# Side-chain edits in a minibinder against a DUF3429 domain-containing protein

A helical tryptophan, with acidic side chains nearby, is the landmark of this site on the DUF3429 domain-containing protein from Amylibacter. All structures here are generated by a model, and every effect on binding is predicted from those structures, not measured.

Target sequence: MFGIPRLTFWFSILGLLPFYLSTMAWYNDFIHDAILEIYGPPARLFGTYAIVVFGFLGGGYWAVVSRDQSERKTHYMMAIWPAFWIFFFFAFRGGLRPIIIPTGFALLLINDWYFVKQGLFPSWWMRNRIFVTLAILACYLVPIFDYQIQTILERIGGL

Starting minibinder: EKRYKIESDEEDDDDYGEWDIRQIAERAKRKKLSLEELAEFILKEAERYGFKNVDIYIEDGIIHGTVPVKSKDYSKTYYLYYNPKKNLARLEVQ

Computed backbone of the complex, before any changes:
């Protein structure tokens, strides 16, 4: 499927479901009520899952670099920074989380590109990571665009 | 003037308050309900989300909501202003 291994592609889609279900909760009462009853407010599900996914993606670099037995310091530096990025998430009380987390996901694409160029990841890895990253960032854009549109309409309506 | 309140001495333990309140407001905008029914909807949904203190009243056809969120380390207050005739909701944070 697009040169990506079949299982990798379908498990990637499965891994995107919590992002999309949480986002759909803005517009669908059934999905909203189901999430609220099972987990809690959908925005909390989204944020918590984003942290888990970021950590999951970042952990893979360390495993690959360690198994390759690389002696290049740059490989280890590129493998470790995602853990420190998550650490900054816990230092912030939420005001910057809607910026920091999606910025982190975008920065992982630079990591993915670097490791593909170094021969540590296959070329299809980059295609899958671009797909997944764009899908995640699209979900982040929904509340940001809605907030900005609401602000513009409020100024026009108040005038 | 009618008031719709949730009052509690319990501390809030969540950093997602702004997005939770905005989600409730955006969902309320899609409901075709009277002003009083919208105020009740917003209060009920805030209770389901676990907000400990909510004060909603209706003035001049506008729904006014105050949601103080307090924890040991910080305090914030969210102010919701929703005009259903213009289909406009505004959220402010102190």
């Amino acid at each position: 499927m697009f040169g990506i291994p079949r299982l990798t592609f379908w498990f990637s889609i499965l891994g995107l479901l919590p992002f999309y279900l949480s986002t759909m909760a803005w517009y669908n009462d059934f999905i909203h009520d189901a999430i609220l009853e099972i987990y809690g407010p959908p925005a909390r599900l989204f944020g918590t899952y984003a942290i888990v996914v970021f950590g999951f993606l970042g952990g893979g670099y360390w495993a690959v670099v360690s198994r390759d037995q690389s002696e290049r310091k740059t490989h280890y530096m590129m493998a470790i920074w995602p853990a420190f990025w998550i650490f900054f998430f816990f230092a912030f009380r939420g005001g910057l989380r809607p910026i920091i987390i999606p910025t982190g996901f975008a920065l992982l694409l630079i990591n993915d590109w670097y490791f593909v160029k170094q021969g540590l990841f296959p070329s299809w890895w980059m295609r899958n990571r671009i797909f997944v990253t764009l899908a995640i960032l699209a979900c982040y854009l929904v509340p940001i665009f809605d907030y900005q549109i609401q602000t513009i309409l409020e100024r026009i309506g108040g005038l | 003037e009618k008031r719709y309140k949730i009052e509690s001495d319990e501390e809030d333990d969540d950093d997602y308050g702004e997005w939770d309140i905005r989600q409730i407001a955006e969902r309320a905008k899609r409901k075709k309900l009277s002003l009083e029914e919208l105020a009740e909807f917003i209060l009920k949904e805030a209770e389901r989300y676990g907000f400990k203190n909510v004060d909603i009243y209706i003035e001049d056809g506008i729904i006014h909501g105050t949601v103080p969120v307090k924890s040991k380390d910080y305090s914030k207050t969210y102010y919701l202003y929703y005009n259903p005739k213009k289909n406009l909701a505004r959220l402010e944070v102190q």

The binder's first helix surrounds that tryptophan, target W26, with W19, R22, Q23 and E26, while its R27 and K31 pair with target D29. From the second helix, binder R48 and Y49 cover target H32, D33 and L36. Each trial edits the reference, meaning the best design so far, and is compared with it.

## Trial 1: Q23M+A89S

With Q23M+A89S, the modelled interface improves. In the first helix, methionine lies against target W26 and P42 just as glutamine did, and position 89 in the fifth strand still only grazes target Q150 and E154. A nonpolar side chain is chemically reasonable between tryptophan and proline, but the unchanged contacts do not explain the gain or assign it to either edit. Both are carried forward.

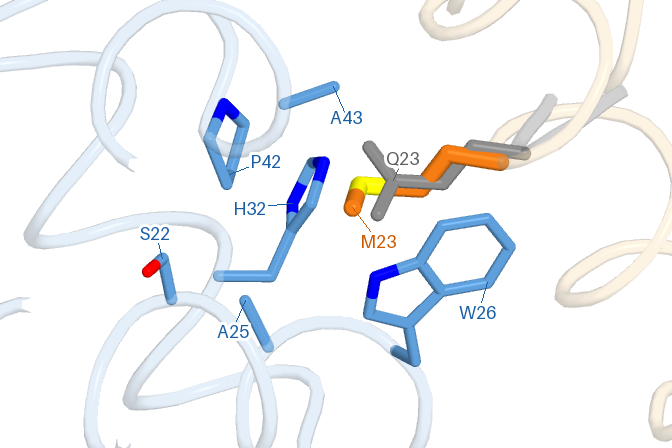
Q23M near target W26 and P42, with the old side chain in gray, the new one in orange and target residues in blue. Each close-up shows one of several predicted models, with close polar atoms joined by dashes; the description keeps to bonds found in a majority of the models.

## Trial 2: E26S+N87G

The modelled interface improves with E26S+N87G. Binder E26 held a negative charge close to target D146. Serine stays against target W26 and forms hydrogen bonds to D146 and Q150, reaching Q150 through its backbone as well. Binder G87 gives up only a marginal contact with target Q150. Replacing repulsion with hydrogen bonds is the likely benefit, although the edits are not tested separately. Both join the reference.

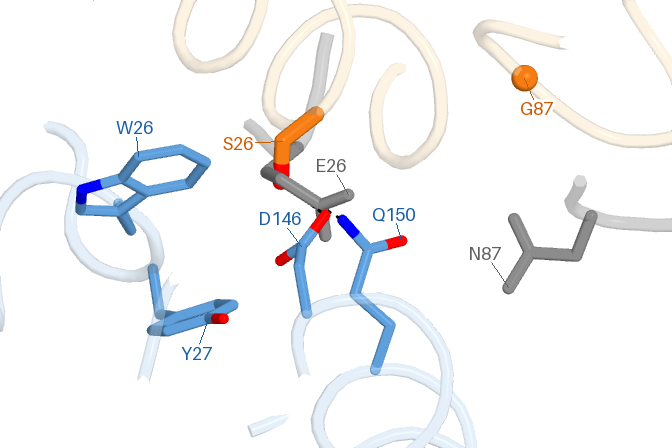
E26S+N87G with target W26, Y27, D146 and Q150.

## Trial 3: K70I+L88A

Under K70I+L88A, the modelled interface deteriorates. Neither strand position holds a lasting contact with the target before or after the change. Elsewhere, binder E45 comes close to the like charge of target D33, but the contacts offer no direct explanation. The reference stands.

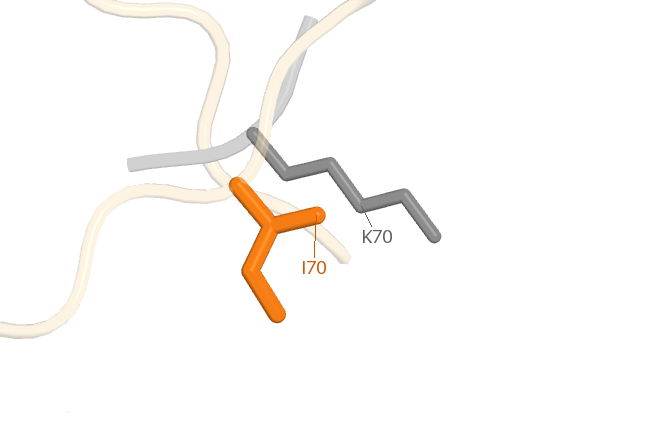
K70I, with no target residue near enough to be drawn.

## Trial 4: D20G+R30I

D20G+R30I causes the modelled interface to deteriorate, and neither edit is kept. Glycine removes the salt bridge from binder D20 to target R44. Isoleucine still lies against target Y27 and Q150, but cannot donate the hydrogen bond that R30 gave to the backbone of target W26. Either loss could matter, as could glycine's tendency to loosen a helix.

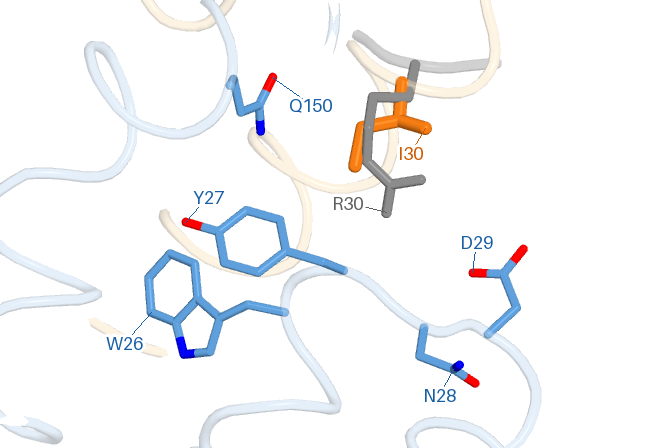
R30I beside target W26, Y27, D29 and Q150.

## Trial 5: R27K+Y49P

After R27K+Y49P, the modelled interface deteriorates. Lysine pairs with target D33, giving up arginine's salt bridge to D29 and hydrogen bond to H32. Proline retains target P41 but loses tyrosine's contacts with H32, L36 and R44. The binder shifts, and its S26 parts from target W26 and D146. Both edits plausibly loosen the hold around target H32, and both are discarded.

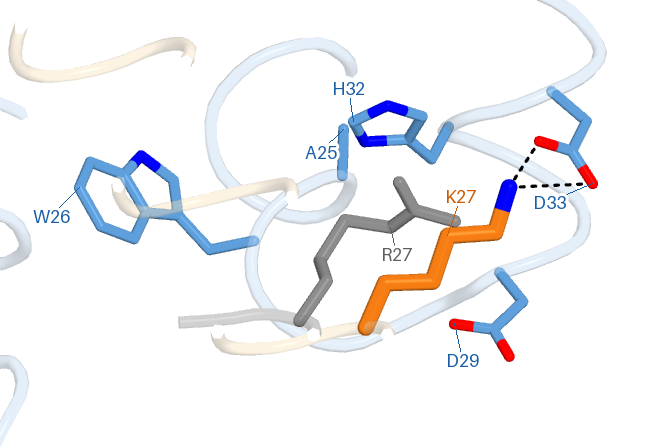
R27K among target D29, H32 and D33.

## Trial 6: D14K+K31Q

D14K+K31Q leaves the modelled interface about the same. Loop position 14 goes from no stable contact to brushing target P41. Glutamine loses the salt bridge from binder K31 to target D29, but binder R30 now pairs with that aspartate, which may compensate. The reference is retained.

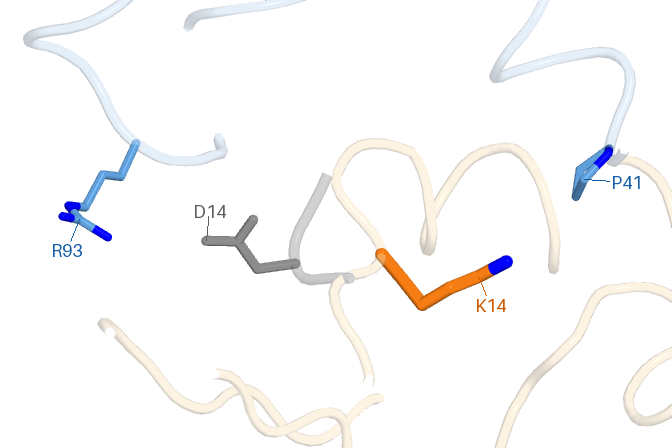
D14K with target P41 and R93.

## Trial 7: E45I+D73E

The modelled interface deteriorates with E45I+D73E. Isoleucine in the second helix settles against target H32, which glutamate only skimmed, and the previously unengaged loop position 73 gains a salt bridge to target R93. However, binder R27 loses its hydrogen bond to target H32. The added contacts may come at the expense of a more useful one, and the pair is dropped.

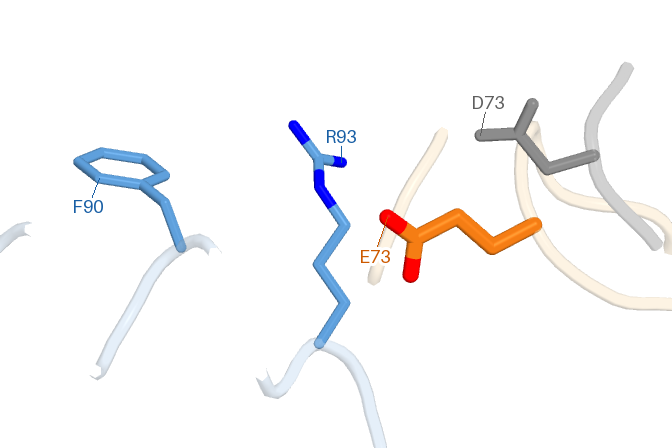
D73E near target F90 and R93, with the old binder superimposed on the new pose.

## Trial 8: R27Y+R48K

With R27Y+R48K, the modelled interface deteriorates sharply. Tyrosine spreads over target D29, H32 and D33 and hydrogen-bonds to D33, but lacks arginine's polar links to D29 and H32. Binder K48 keeps contact with target L36 while losing the D33 salt bridge. The binder moves, and several S26 contacts break. Losing charge pairing at both aspartates may unseat the first helix. The reference stays.

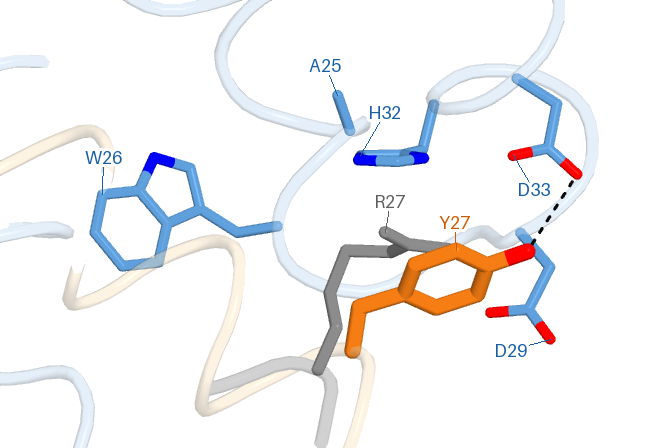
R27Y beside target D29, H32 and D33.

## Trial 9: Y16G+M23Q

Y16G+M23Q makes little difference to the modelled interface and is not adopted. Glycine removes the loop tyrosine's contact with target R44, while the restored glutamine meets target W26 and P42 as methionine did. The ring at position 16 appears dispensable, and the result cautions against crediting methionine alone for the first trial.

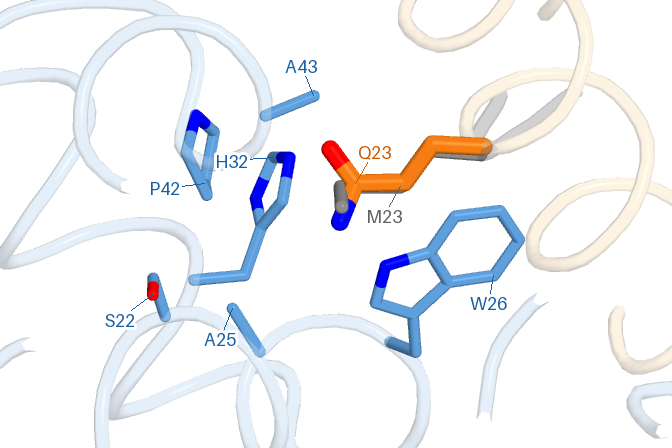
M23Q near target W26 and P42.

## Trial 10: R27M+K29A

Following R27M+K29A, the modelled interface deteriorates. Methionine preserves contact with target H32, but neither the hydrogen bond to it nor the salt bridge to D29. Alanine removes the salt bridge that binder K29 makes with target E154 in the reference. Stripping positive charge from a helix that faces acidic residues probably accounts for the decline, though each edit's share is unknown. Neither is kept.

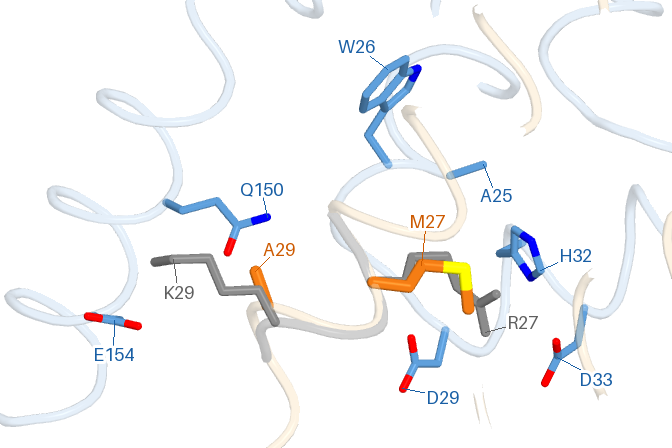
R27M+K29A with target D29, H32, Q150 and E154.

## Trial 11: W19Y+K31E

The modelled interface holds steady under W19Y+K31E. Tyrosine rests on target P98, whereas tryptophan met target W26 and P143. Binder E31 turns a salt bridge with target D29 into a meeting of like charges, while binder R30 again takes up that aspartate. This backup may be why even a charge reversal is tolerated. The reference is unchanged.

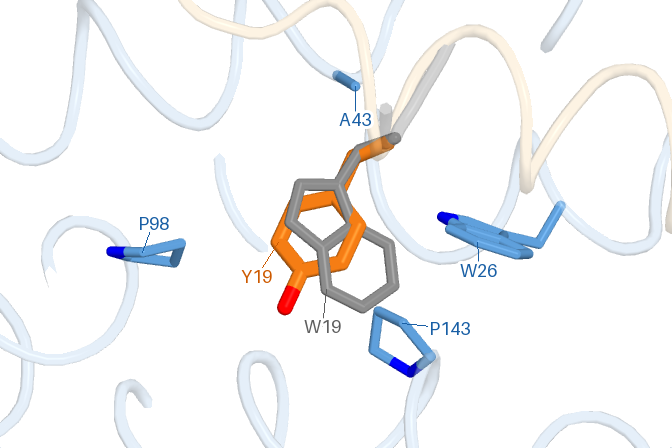
W19Y among target W26, P98 and P143.

## Trial 12: R22Y+E59K

R22Y+E59K leaves the modelled interface essentially unchanged and is not carried forward. Tyrosine lies against target W26 as arginine did, suggesting that binder position 22 supplies surface more than charge. Position 59, in the second strand, has no persistent target contact in either form.

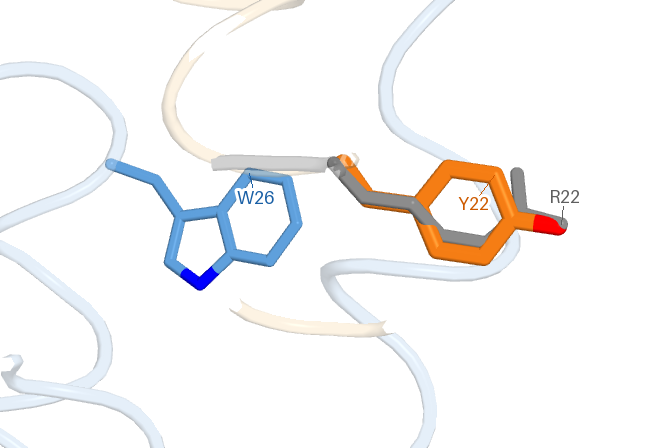
R22Y next to target W26.

## Trial 13: D20H+R48V

With D20H+R48V, the modelled interface deteriorates. Histidine exchanges the salt bridge to target R44 for contact with P41 and A43. Valine still touches target L36 but cannot pair with D33. Binder Y49 also loses target L36, and binder S26 and R30 lose contacts with target Q150. This wider loosening may matter more than the missing charges themselves. The reference remains.

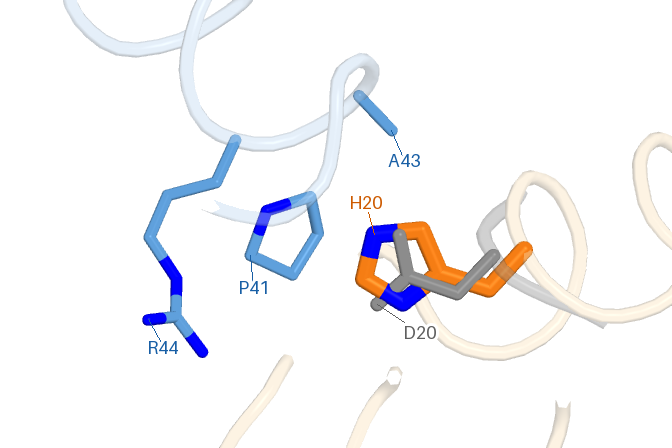
D20H near target P41, A43 and R44.

## Trial 14: E45Q+R48Q

E45Q+R48Q has no clear effect on the modelled interface, so the reference stands. Binder position 45 remains at the fringe of target H32, and Q48 keeps contact with target L36 while giving up the salt bridge to D33. That bridge therefore seems optional, at least when the binder's nearby negative charge is removed with it.

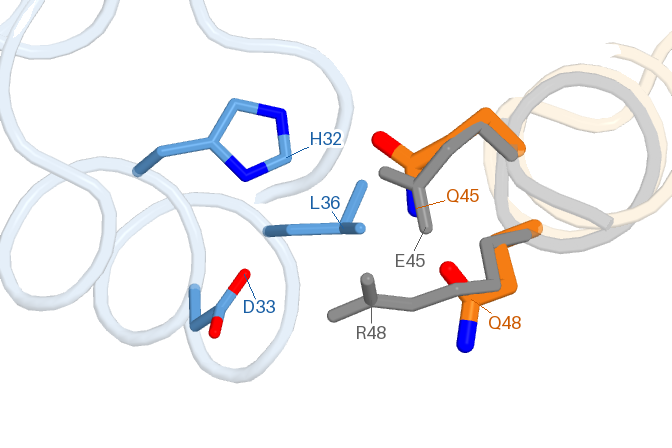
E45Q+R48Q with target H32, D33 and L36.

## Trial 15: R27Y+Y49F

The modelled interface deteriorates after R27Y+Y49F. Binder Y27 again hydrogen-bonds to target D33 in place of arginine's polar links to D29 and H32. Phenylalanine keeps target H32, L36 and P41 and adds P42, but the hydrogen bonds to H32 and R44 disappear. Binder S26 loses the same contacts as in trial 8, which points to the shared R27Y without isolating it. Both edits are set aside.

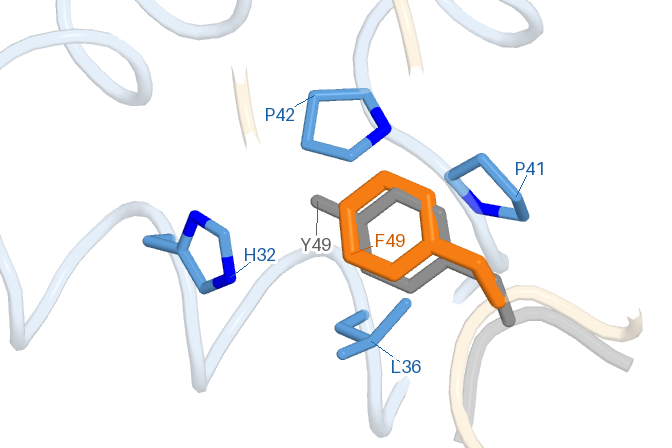
Y49F among target H32, L36, P41 and P42.

## Trial 16: D20S+M23L

Under D20S+M23L, the modelled interface stays about level. Serine forfeits the salt bridge to target R44 and only skims P41 and A43, while leucine takes over methionine's contacts with target W26 and P42. Loss of that bridge alone is thus unlikely to explain the results with D20G and D20H. The reference is kept.

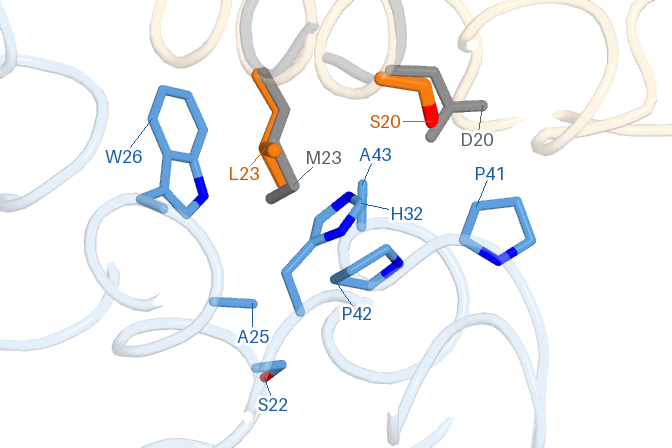
D20S+M23L near target W26, P41, P42 and A43.

## Trial 17: Y16G+W19L

Y16G+W19L produces no appreciable change in the modelled interface and is not adopted. Glycine retains only a trace of tyrosine's contact with target R44, and leucine meets target W26 and P143 as tryptophan did. Neither binder position appears to need an aromatic ring.

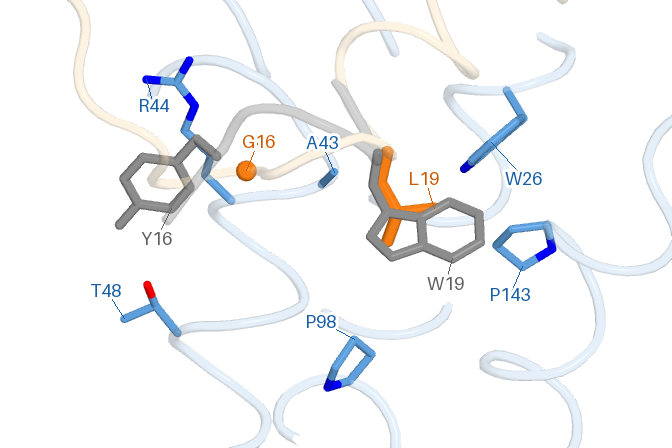
Y16G+W19L with target W26, R44, P98 and P143.

## Trial 18: M23F+R48V

With M23F+R48V, the modelled interface deteriorates, and the reference stands. Phenylalanine adds target A25 and H32 to methionine's contacts, while binder R27 loses its hydrogen bond to H32 and binder R22 leaves target W26. Valine again keeps target L36 without the D33 bridge. The larger ring may crowd its neighbours, or the branched valine may suit the second helix poorly.

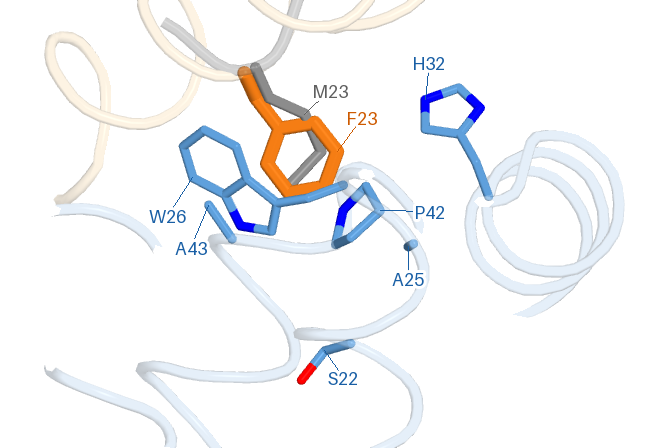
M23F beside target A25, W26, H32 and P42.

## The resulting design

The best design overall is the reference from trial 2, carrying Q23M+E26S+N87G+A89S. Its modelled interface improves on that of the starting design and is predicted with confidence.

Final sequence: EKRYKIESDEEDDDDYGEWDIRMIASRAKRKKLSLEELAEFILKEAERYGFKNVDIYIEDGIIHGTVPVKSKDYSKTYYLYYNPKKGLSRLEVQ

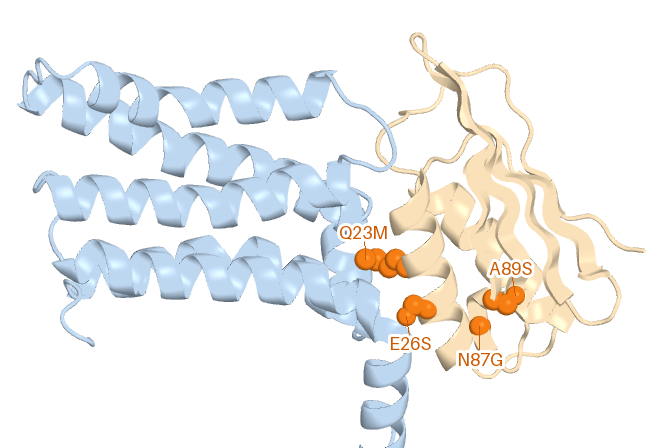
The whole final complex, with the target in pale blue, the binder in pale orange and side chains that differ from the start as orange spheres.

## What the target wants from a binder

The predictions favor a helix laid across target W26 and secured by polar contacts on either side, although paired edits make each assignment an inference. On one side, binder position 26 is best served by a small, neutral hydrogen-bonding residue such as serine, facing target D146 and Q150. On the other, arginine at binder position 27 links target D29 and H32, and every design that replaces it fares worse. Binder Y49 against target H32, R30 at the backbone of target W26 and K29 opposite target E154 also look worth keeping, on less direct evidence.

Around target W26, the models accept tryptophan, tyrosine or leucine at binder position 19, arginine or tyrosine at 22, and methionine, leucine or glutamine at 23. Position 48 accommodates arginine, or glutamine alongside E45Q, and positions 14, 16 and 31 appear permissive. The predictions argue against an acidic side chain beside target D146, valine at binder position 48, and added bulk at 23 or 45 that disturbs the hydrogen bond between binder R27 and target H32.